Minibinder design against a Bacillota adenine-specific DNA methyltransferase

The target was a site-specific DNA-methyltransferase (adenine-specific) from Bacillota, possibly a single domain of it.

Target sequence: MENYTNEELTAALWEVASTISKCEKMQGKFAQGTSQCSLLRNRIKAMDISKLLIENKLAKKEQKIIEQYTKEELIKALKPVVSVISKCEKAQGKFEEGTTHHRRLENLIKAMNISKGLLEEQLTLME

Starting minibinder: MSKQEAAEIAMAIYLAFSDKELDEIEEKLQKAVAEAAEEGEPLTLETKKRHLYKTLREVGYSDEFIDKMFELAGDDGLKVLLQAFGV

Structure prediction before any mutation:
Amino acid sequence: MENYTNEELTAALWEVASTISKCEKMQGKFAQGTSQCSLLRNRIKAMDISKLLIENKLAKKEQKIIEQYTKEELIKALKPVVSVISKCEKAQGKFEEGTTHHRRLENLIKAMNISKGLLEEQLTLME
Amino acid sequence: MSKQEAAEIAMAIYLAFSDKELDEIEEKLQKAVAEAAEEGEPLTLETKKRHLYKTLREVGYSDEFIDKMFELAGDDGLKVLLQAFGV
């Protein structure tokens, strides 16, 4: 039995795609060579990997991740995913429950936890 | 708080806005800052923060929300957030 329903995976895919879009828009505002540009580049790559993992899970295909990303790239994607979870949880504590921003952060945190789980699952398969 | 931590907090805040809100804030904020600069306003962190505050009010956020957001981000985080909106 899979850990995630198709409904949960579909919602996570939407959140990841939305995050990529926002990060790409924000990245265009920072000069190349800045730490902010590097942070966004690493986040976008982690989200691209997450997107492919979720897509493959929905389609029940796991072979394509190996064709596009190395084990090292998958390991490095964990840190940006964990960082997004941690900072979103910290920020969420500043917004009152029931507000729009609290709910948006909750949904993003759920999506990132799915991404983390799929990354960890994939890395276990490549041991 | 380190500058790396401030940038990550600013990005978490940015990601908490809807796509429509991000577009509206960016458009209004850039217009306000550009118009003020044409009238001779100095382009400092403090003047940009004032414009961001006013813009968030115009979009519909309460003073309480904006104050908490500014406190959470701090000056280092607000620099990152302002730059994310193109100012």

All structures here were computed, and every effect on binding is a prediction drawn from them rather than a measurement.

In round 1, under M11F+L22D+G86L, predicted interaction with the target was essentially unaffected. The substitutions put an aromatic ring in the binder's helix 1, an acid in helix 2 and a leucine in the C-terminal loop. Neither the variant nor the starting design could be placed reliably on the target. The start remained the baseline, meaning the best design so far.

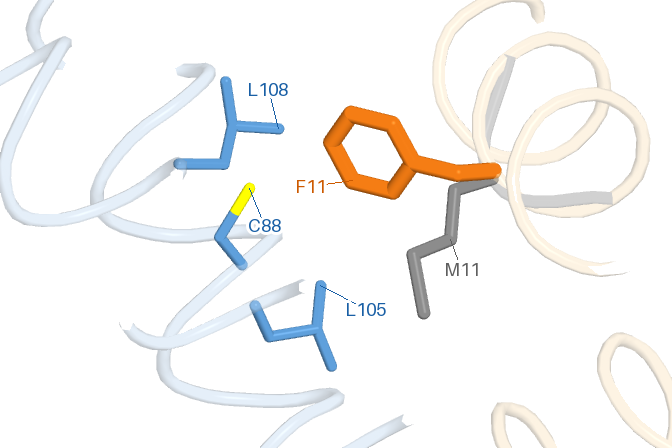
M11F near target C88, L105 and L108, with the old binder laid onto the new pose, the old side chain gray, the new one orange and target residues blue. Only one of the repeated predictions is pictured each time, with dashes for its possible hydrogen bonds; the text counts only contacts that most of the models share.

In round 2 the binder took on E5Y+A7G+A12T, with no real change in predicted binding. Helix 1 traded an acid for a ring, lost a methyl group and gained a branched side chain. Its placement stayed uncertain, leaving no contacts to interpret.

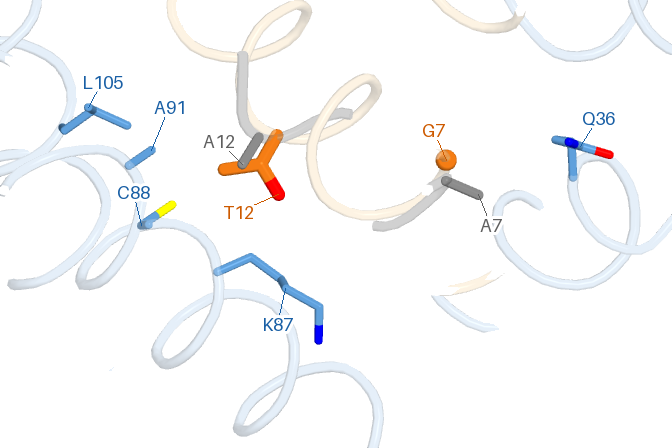
A12T and A7G with target Q36, K87, C88, A91 and L105.

Round 3, E5Y+Q83R, gave a binder predicted to be on par with the baseline. The helix 1 tyrosine was now paired with a positive charge in helix 5, and again no dependable binding mode emerged.

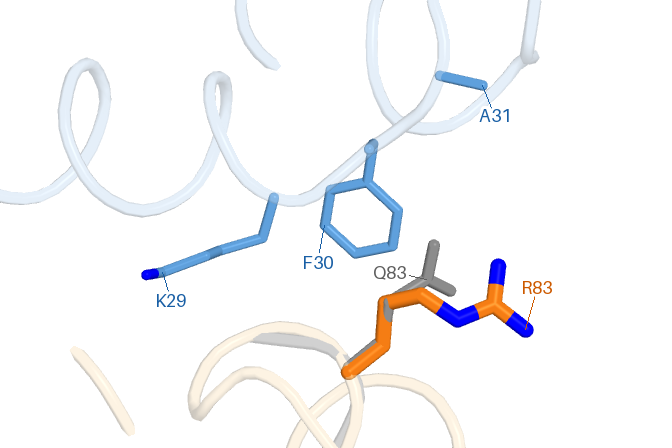
Q83R with target K29, F30 and A31.

For E5D+V80A+Q83D in round 4, computed affinity was similar to the baseline's. This shortened an acid in helix 1, while helix 5 lost hydrophobic bulk and gained a negative charge. Neither charge at binder position 83 had come with a settled complex.

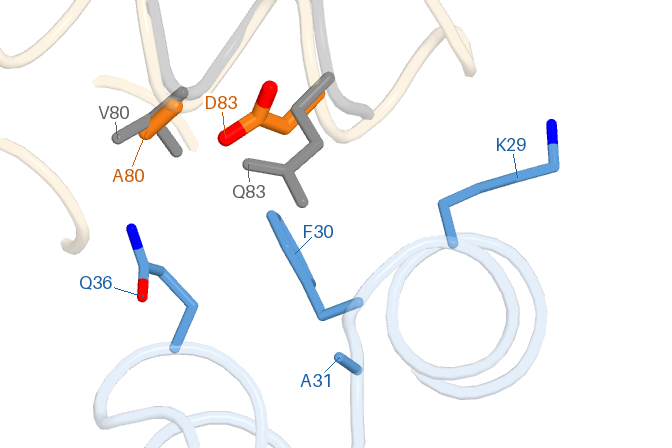
Q83D and V80A with target K29, F30, A31 and Q36.

In round 5, E21D+E26L+F65L left the binder about equally potent in the prediction. Helix 2 had one acid shortened and another made nonpolar, and helix 4 lost an aromatic ring. The models still could not say where the binder sat.

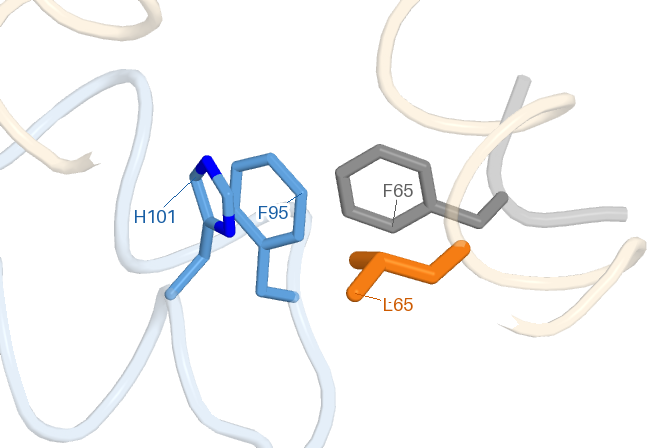
F65L with target F95 and H101.

Under Y14E+F17E+S18W in round 6, interaction with the target was predicted to be disfavoured. Acids replaced aromatics in helix 1 and the following loop, and a bulky tryptophan replaced a loop serine. Losing hydrophobic surface may have mattered, but neither design had reliable contacts to support that reading.

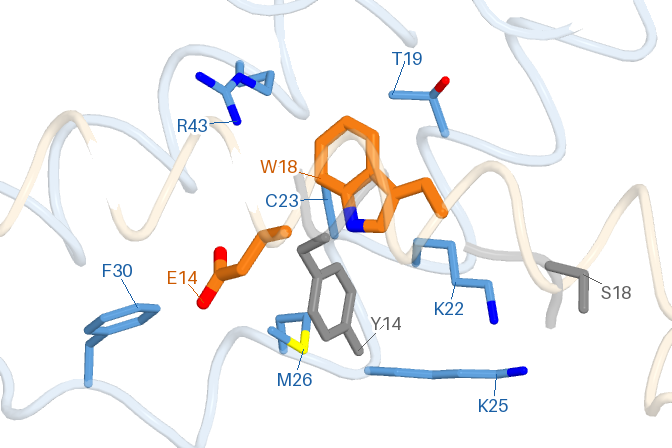
Y14E and S18W with target K22, K25, M26, F30 and R43.

When the binder took on E26K+Y61I+A84M in round 7, modelled binding hardly moved. A charge was reversed in helix 2, a loop tyrosine became aliphatic and helix 5 gained a longer nonpolar side chain. The interface remained undefined.

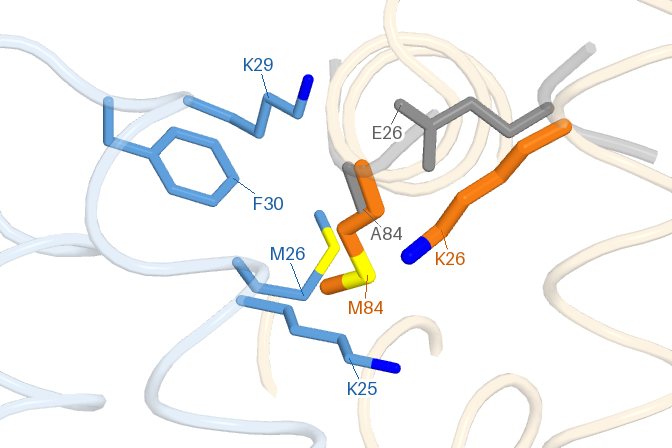
A84M and E26K with target K25, M26, K29 and F30.

Round 8, A16R+D19V+A84T, was predicted to bind about as tightly as the baseline. It added a long cation to helix 1, removed an acid from helix 2 and put a small polar group in helix 5, without yielding a trustworthy complex.

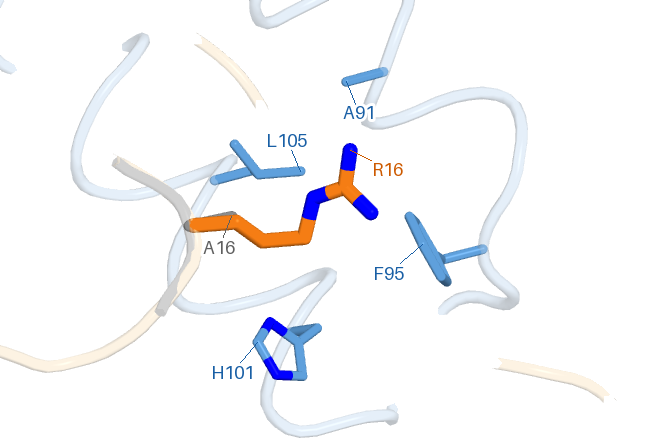
A16R with target A91, F95, H101 and L105.

For Q4F+D23Y+Q83W in round 9, expected affinity was close to the baseline's. Aromatics replaced polar residues in helices 1, 2 and 5. Large rings can bury considerable surface, but these found no clear site on the target.

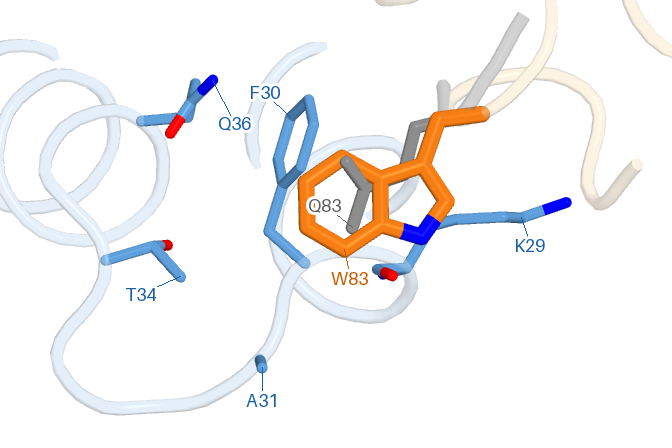
Q83W with target K29, F30, A31, T34 and Q36.

In round 10, I9E+D19Y+L22E left predicted potency roughly level. Hydrophobic residues in helices 1 and 2 became acids, and a helix 2 acid became aromatic. The binder's orientation stayed unresolved.

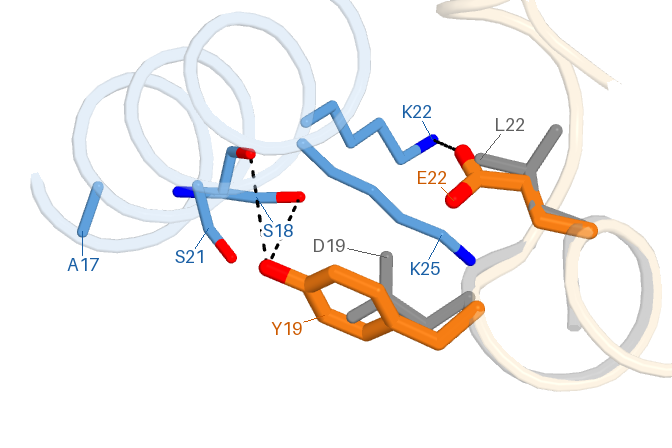
D19Y and L22E with target S18, S21, K22 and K25.

Under S18P+A84M in round 11, the computed interaction was largely unaffected. Proline would be expected to stiffen the loop after helix 1, and methionine offered more reach from helix 5, but no firm placement followed. The starting design was still the baseline.

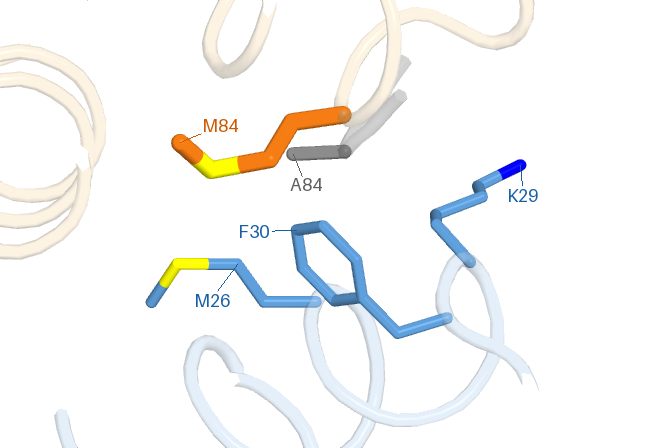
A84M with target M26, K29 and F30.

In round 12 the binder took on Y14Q+D19E+F65I, and the result was a large improvement in predicted binding. A well-defined complex appeared. Binder Q14, in helix 1, lay against target M26. Binder E19, in helix 2, hydrogen-bonded to target S21 and rested against target K22, while binder I65, in helix 4, only grazed target F95 and H101.

Glutamate reaches further than aspartate and suits a lysine-rich surface, which may have helped, as valine and tyrosine at binder position 19 had accompanied no gain. No substitution was tested alone, however, so none could be credited. All three were carried into the new baseline.

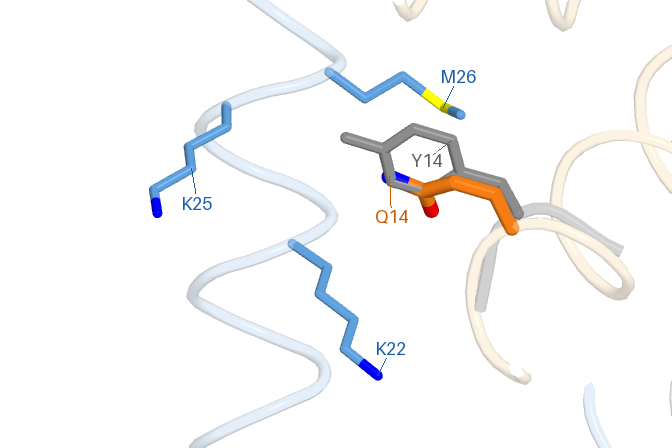
Y14Q with target K22, K25 and M26.

Round 13, M11Y+Y61N, gave a binder predicted to be far looser than the baseline, and the defined pose was lost. Binder M11, in helix 1, had nestled among target M26, Q36, L39 and L40, a mostly nonpolar patch that may suit a flexible methionine better than a rigid ring with a hydroxyl. Binder Y61, in a loop, had leaned on target H101 and hydrogen-bonded to target R104, and asparagine was probably too short to do both. Either change could have caused the drop, and neither was kept.

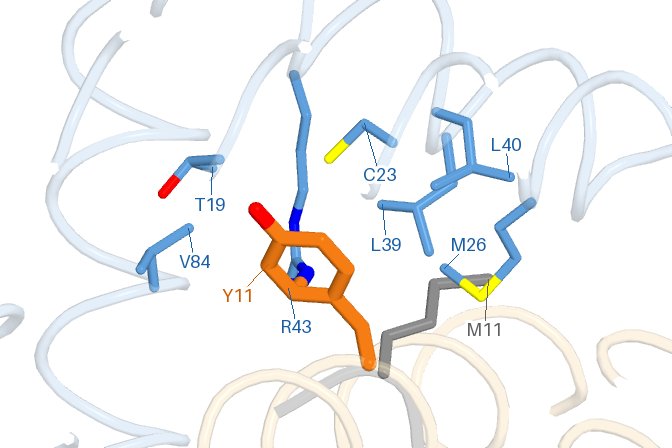
M11Y with target C23, M26, L39, L40 and R43.

For L22V+E26L in round 14, computed affinity was much lower than the baseline's. In helix 2, binder L22 had touched target K22 and binder E26 had formed a salt bridge with target K29. The variant could no longer be placed reliably. Valine is shorter than leucine and less favourable in a helix, while leucine cannot pair with a lysine's charge. Their separate effects were unknown, and the baseline stood.

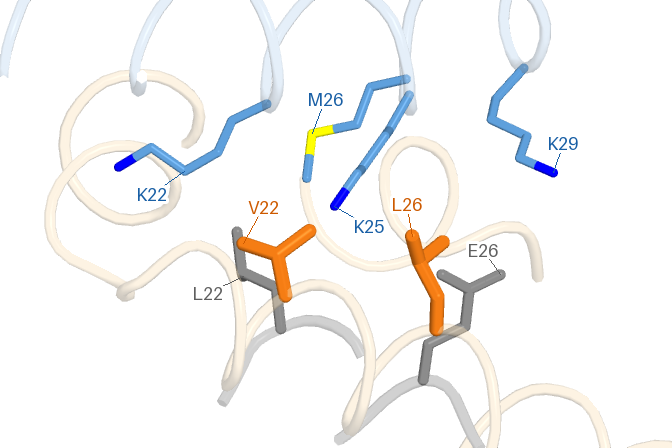
L22V and E26L with target K22, K25, M26 and K29.

In round 15, Q14Y+S18T+T47V made the binder far more potent in the prediction. Where binder Q14 had met only target M26, the restored tyrosine lay against both target K22 and M26, plausibly because a broad ring can cover the nonpolar parts of both side chains. Binder T18, in the loop, brushed target K22 and R104 just as serine had, and position 47 in helix 3 had no lasting target contact before or after. Binder E5 also came to rest against target K87.

The tyrosine made the most visible difference, though it was not isolated. Its return suggested that the gain in round 12 had not depended on glutamine. This variant became the baseline.

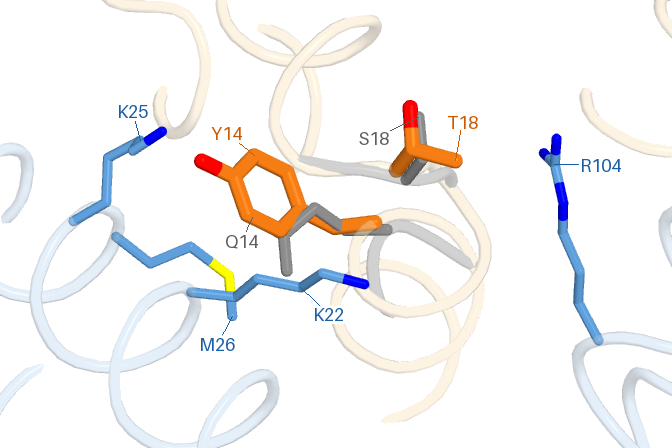
Q14Y and S18T with target K22, K25, M26 and R104.

Under A12S+E26R in round 16, interaction with the target was predicted to be strongly disfavoured, with no dependable pose remaining. Binder A12, in helix 1, had sat against target K87 and C88, where a hydroxyl might be costly to bury. Arginine at binder position 26 replaced the salt bridge partner of target K29 with a like charge. Both were plausible causes, and both were discarded.

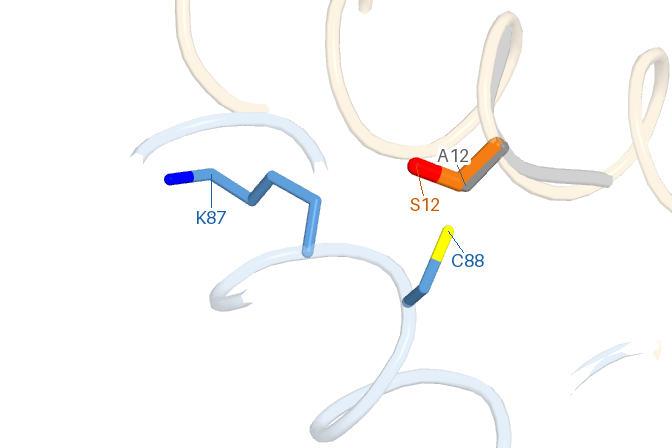
A12S with target K87 and C88.

When the binder took on A12Y+K68I+V80W in round 17, the result was a large loss of predicted binding and an unresolved complex. Before the change, binder A12 had touched target K87 and C88, binder K68 in helix 4 had lain along target F95, and binder V80 in helix 5 had met target F30. Large rings at positions 12 and 80 may have crowded a close fit, and isoleucine lacks lysine's reach and charge. The baseline was retained.

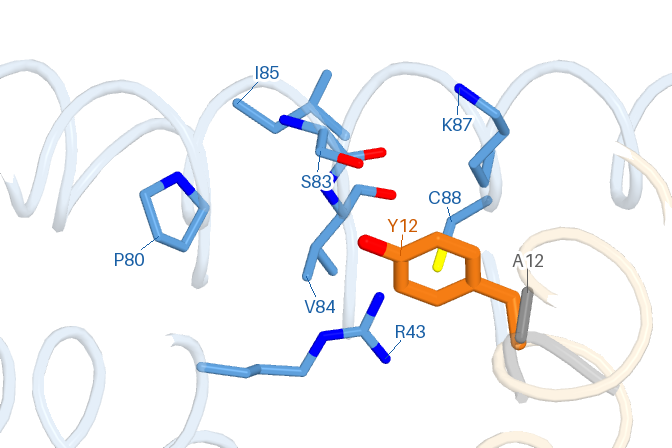
A12Y, laid onto the earlier design's pose, with target R43, S83, V84, K87 and C88.

Round 18, E8F+A16L+G86V, was predicted to bind far more loosely than the baseline, and its placement became uncertain. Binder E8, in helix 1, had lain against target L39 and K87, hydrogen-bonded to target S83 and formed a salt bridge with that lysine. Phenylalanine could supply neither polar interaction. Binder A16 had fitted against target H101 and L105 with a backbone hydrogen bond to target R104, a close approach that leucine may have obstructed. Binder G86, in the terminal loop, had only skimmed target K29. The three could not be separated, and none was kept.

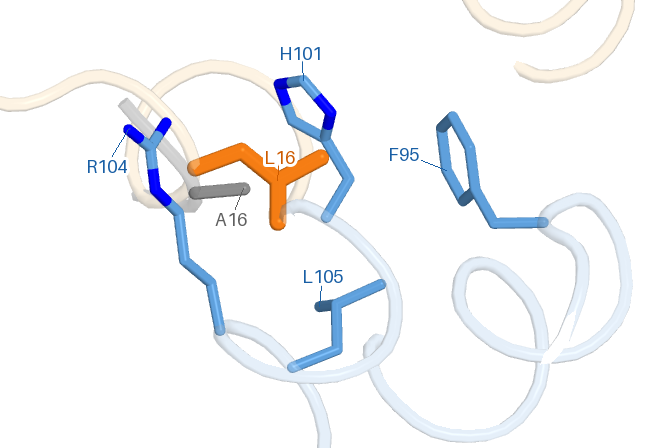
A16L with target F95, H101, R104 and L105.

For E26A+A73L in round 19, computed affinity was higher than the baseline's. Alanine at binder position 26 gave up the salt bridge with target K29 and made no persistent target contact, and position 73 in helix 4 made none before or after. Elsewhere, binder Q4 gained a hydrogen bond to target S35, and binder I13 settled against target A91 and F95. Binder E5, A12 and M69 lost their contacts with target K87, C88 and F95, respectively.

Contacts at the substituted sites did not explain the gain, which may have come from a small shift in the binder's fold or seating. The salt bridge was evidently dispensable here, so its loss alone was an unlikely explanation for rounds 14 and 16. Both substitutions were kept.

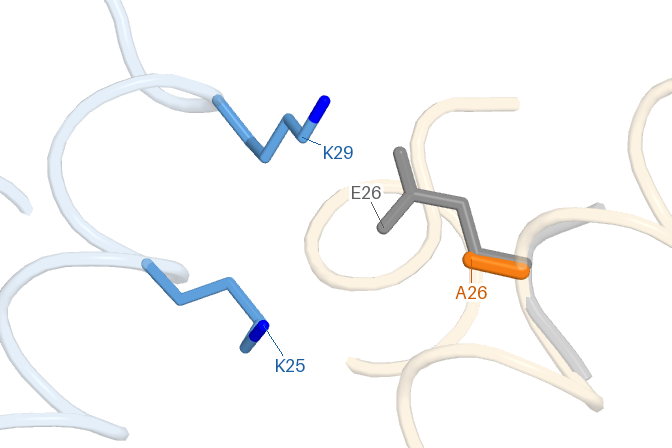
E26A with target K25 and K29.

The round 19 design was the best overall, with a confidently modelled interface and far better predicted binding than the start. It carried S18T+D19E+E26A+T47V+F65I+A73L, with Y14 back as it began.

Final minibinder: MSKQEAAEIAMAIYLAFTEKELDEIAEKLQKAVAEAAEEGEPLTLEVKKRHLYKTLREVGYSDEIIDKMFELLGDDGLKVLLQAFGV

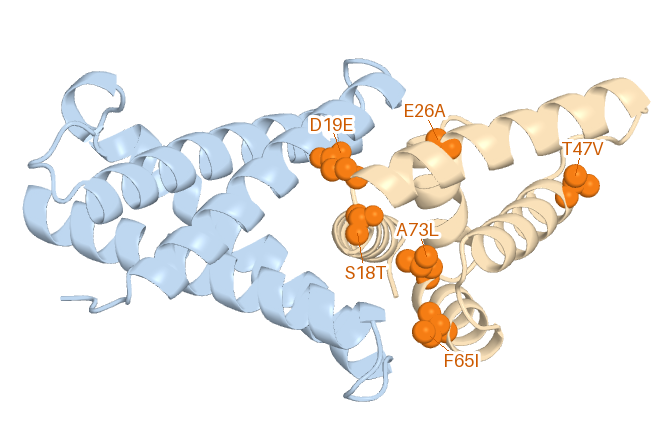
The whole final complex, with the target pale blue, the binder pale orange and side chains that differ from the start as orange spheres.

The predictions favoured a binder whose helix 1 carried the centre of the interface. That meant a flexible nonpolar M11 against target M26, L39 and L40, an aromatic Y14 over target K22 and M26, and aliphatic I13 and L15 against target A91 and L108, respectively. Small alanines at binder positions 12 and 16 suited the close approach to target K87 and H101. Further out, binder Y61 met target H101 and R104, I65 met target F95, and V80 and A84 met target F30.

Around this centre, the models favoured acids facing the target's many basic residues: binder E5 with target K90, E8 with K87, E19 and D23 with K25, E21 with R104, and E71 with K94. Binder K68 supplied the opposite pairing, with target E96, while position 26 needed no acid. The changes to avoid were bulk at binder positions 12, 16 and 80, a hydroxyl at 11 or 12, shorter side chains at 22 or 61, a positive charge at 26, and loss of the charge at 8 or 68. Each was tested only alongside other substitutions, so these cautions remain inferences from the predictions.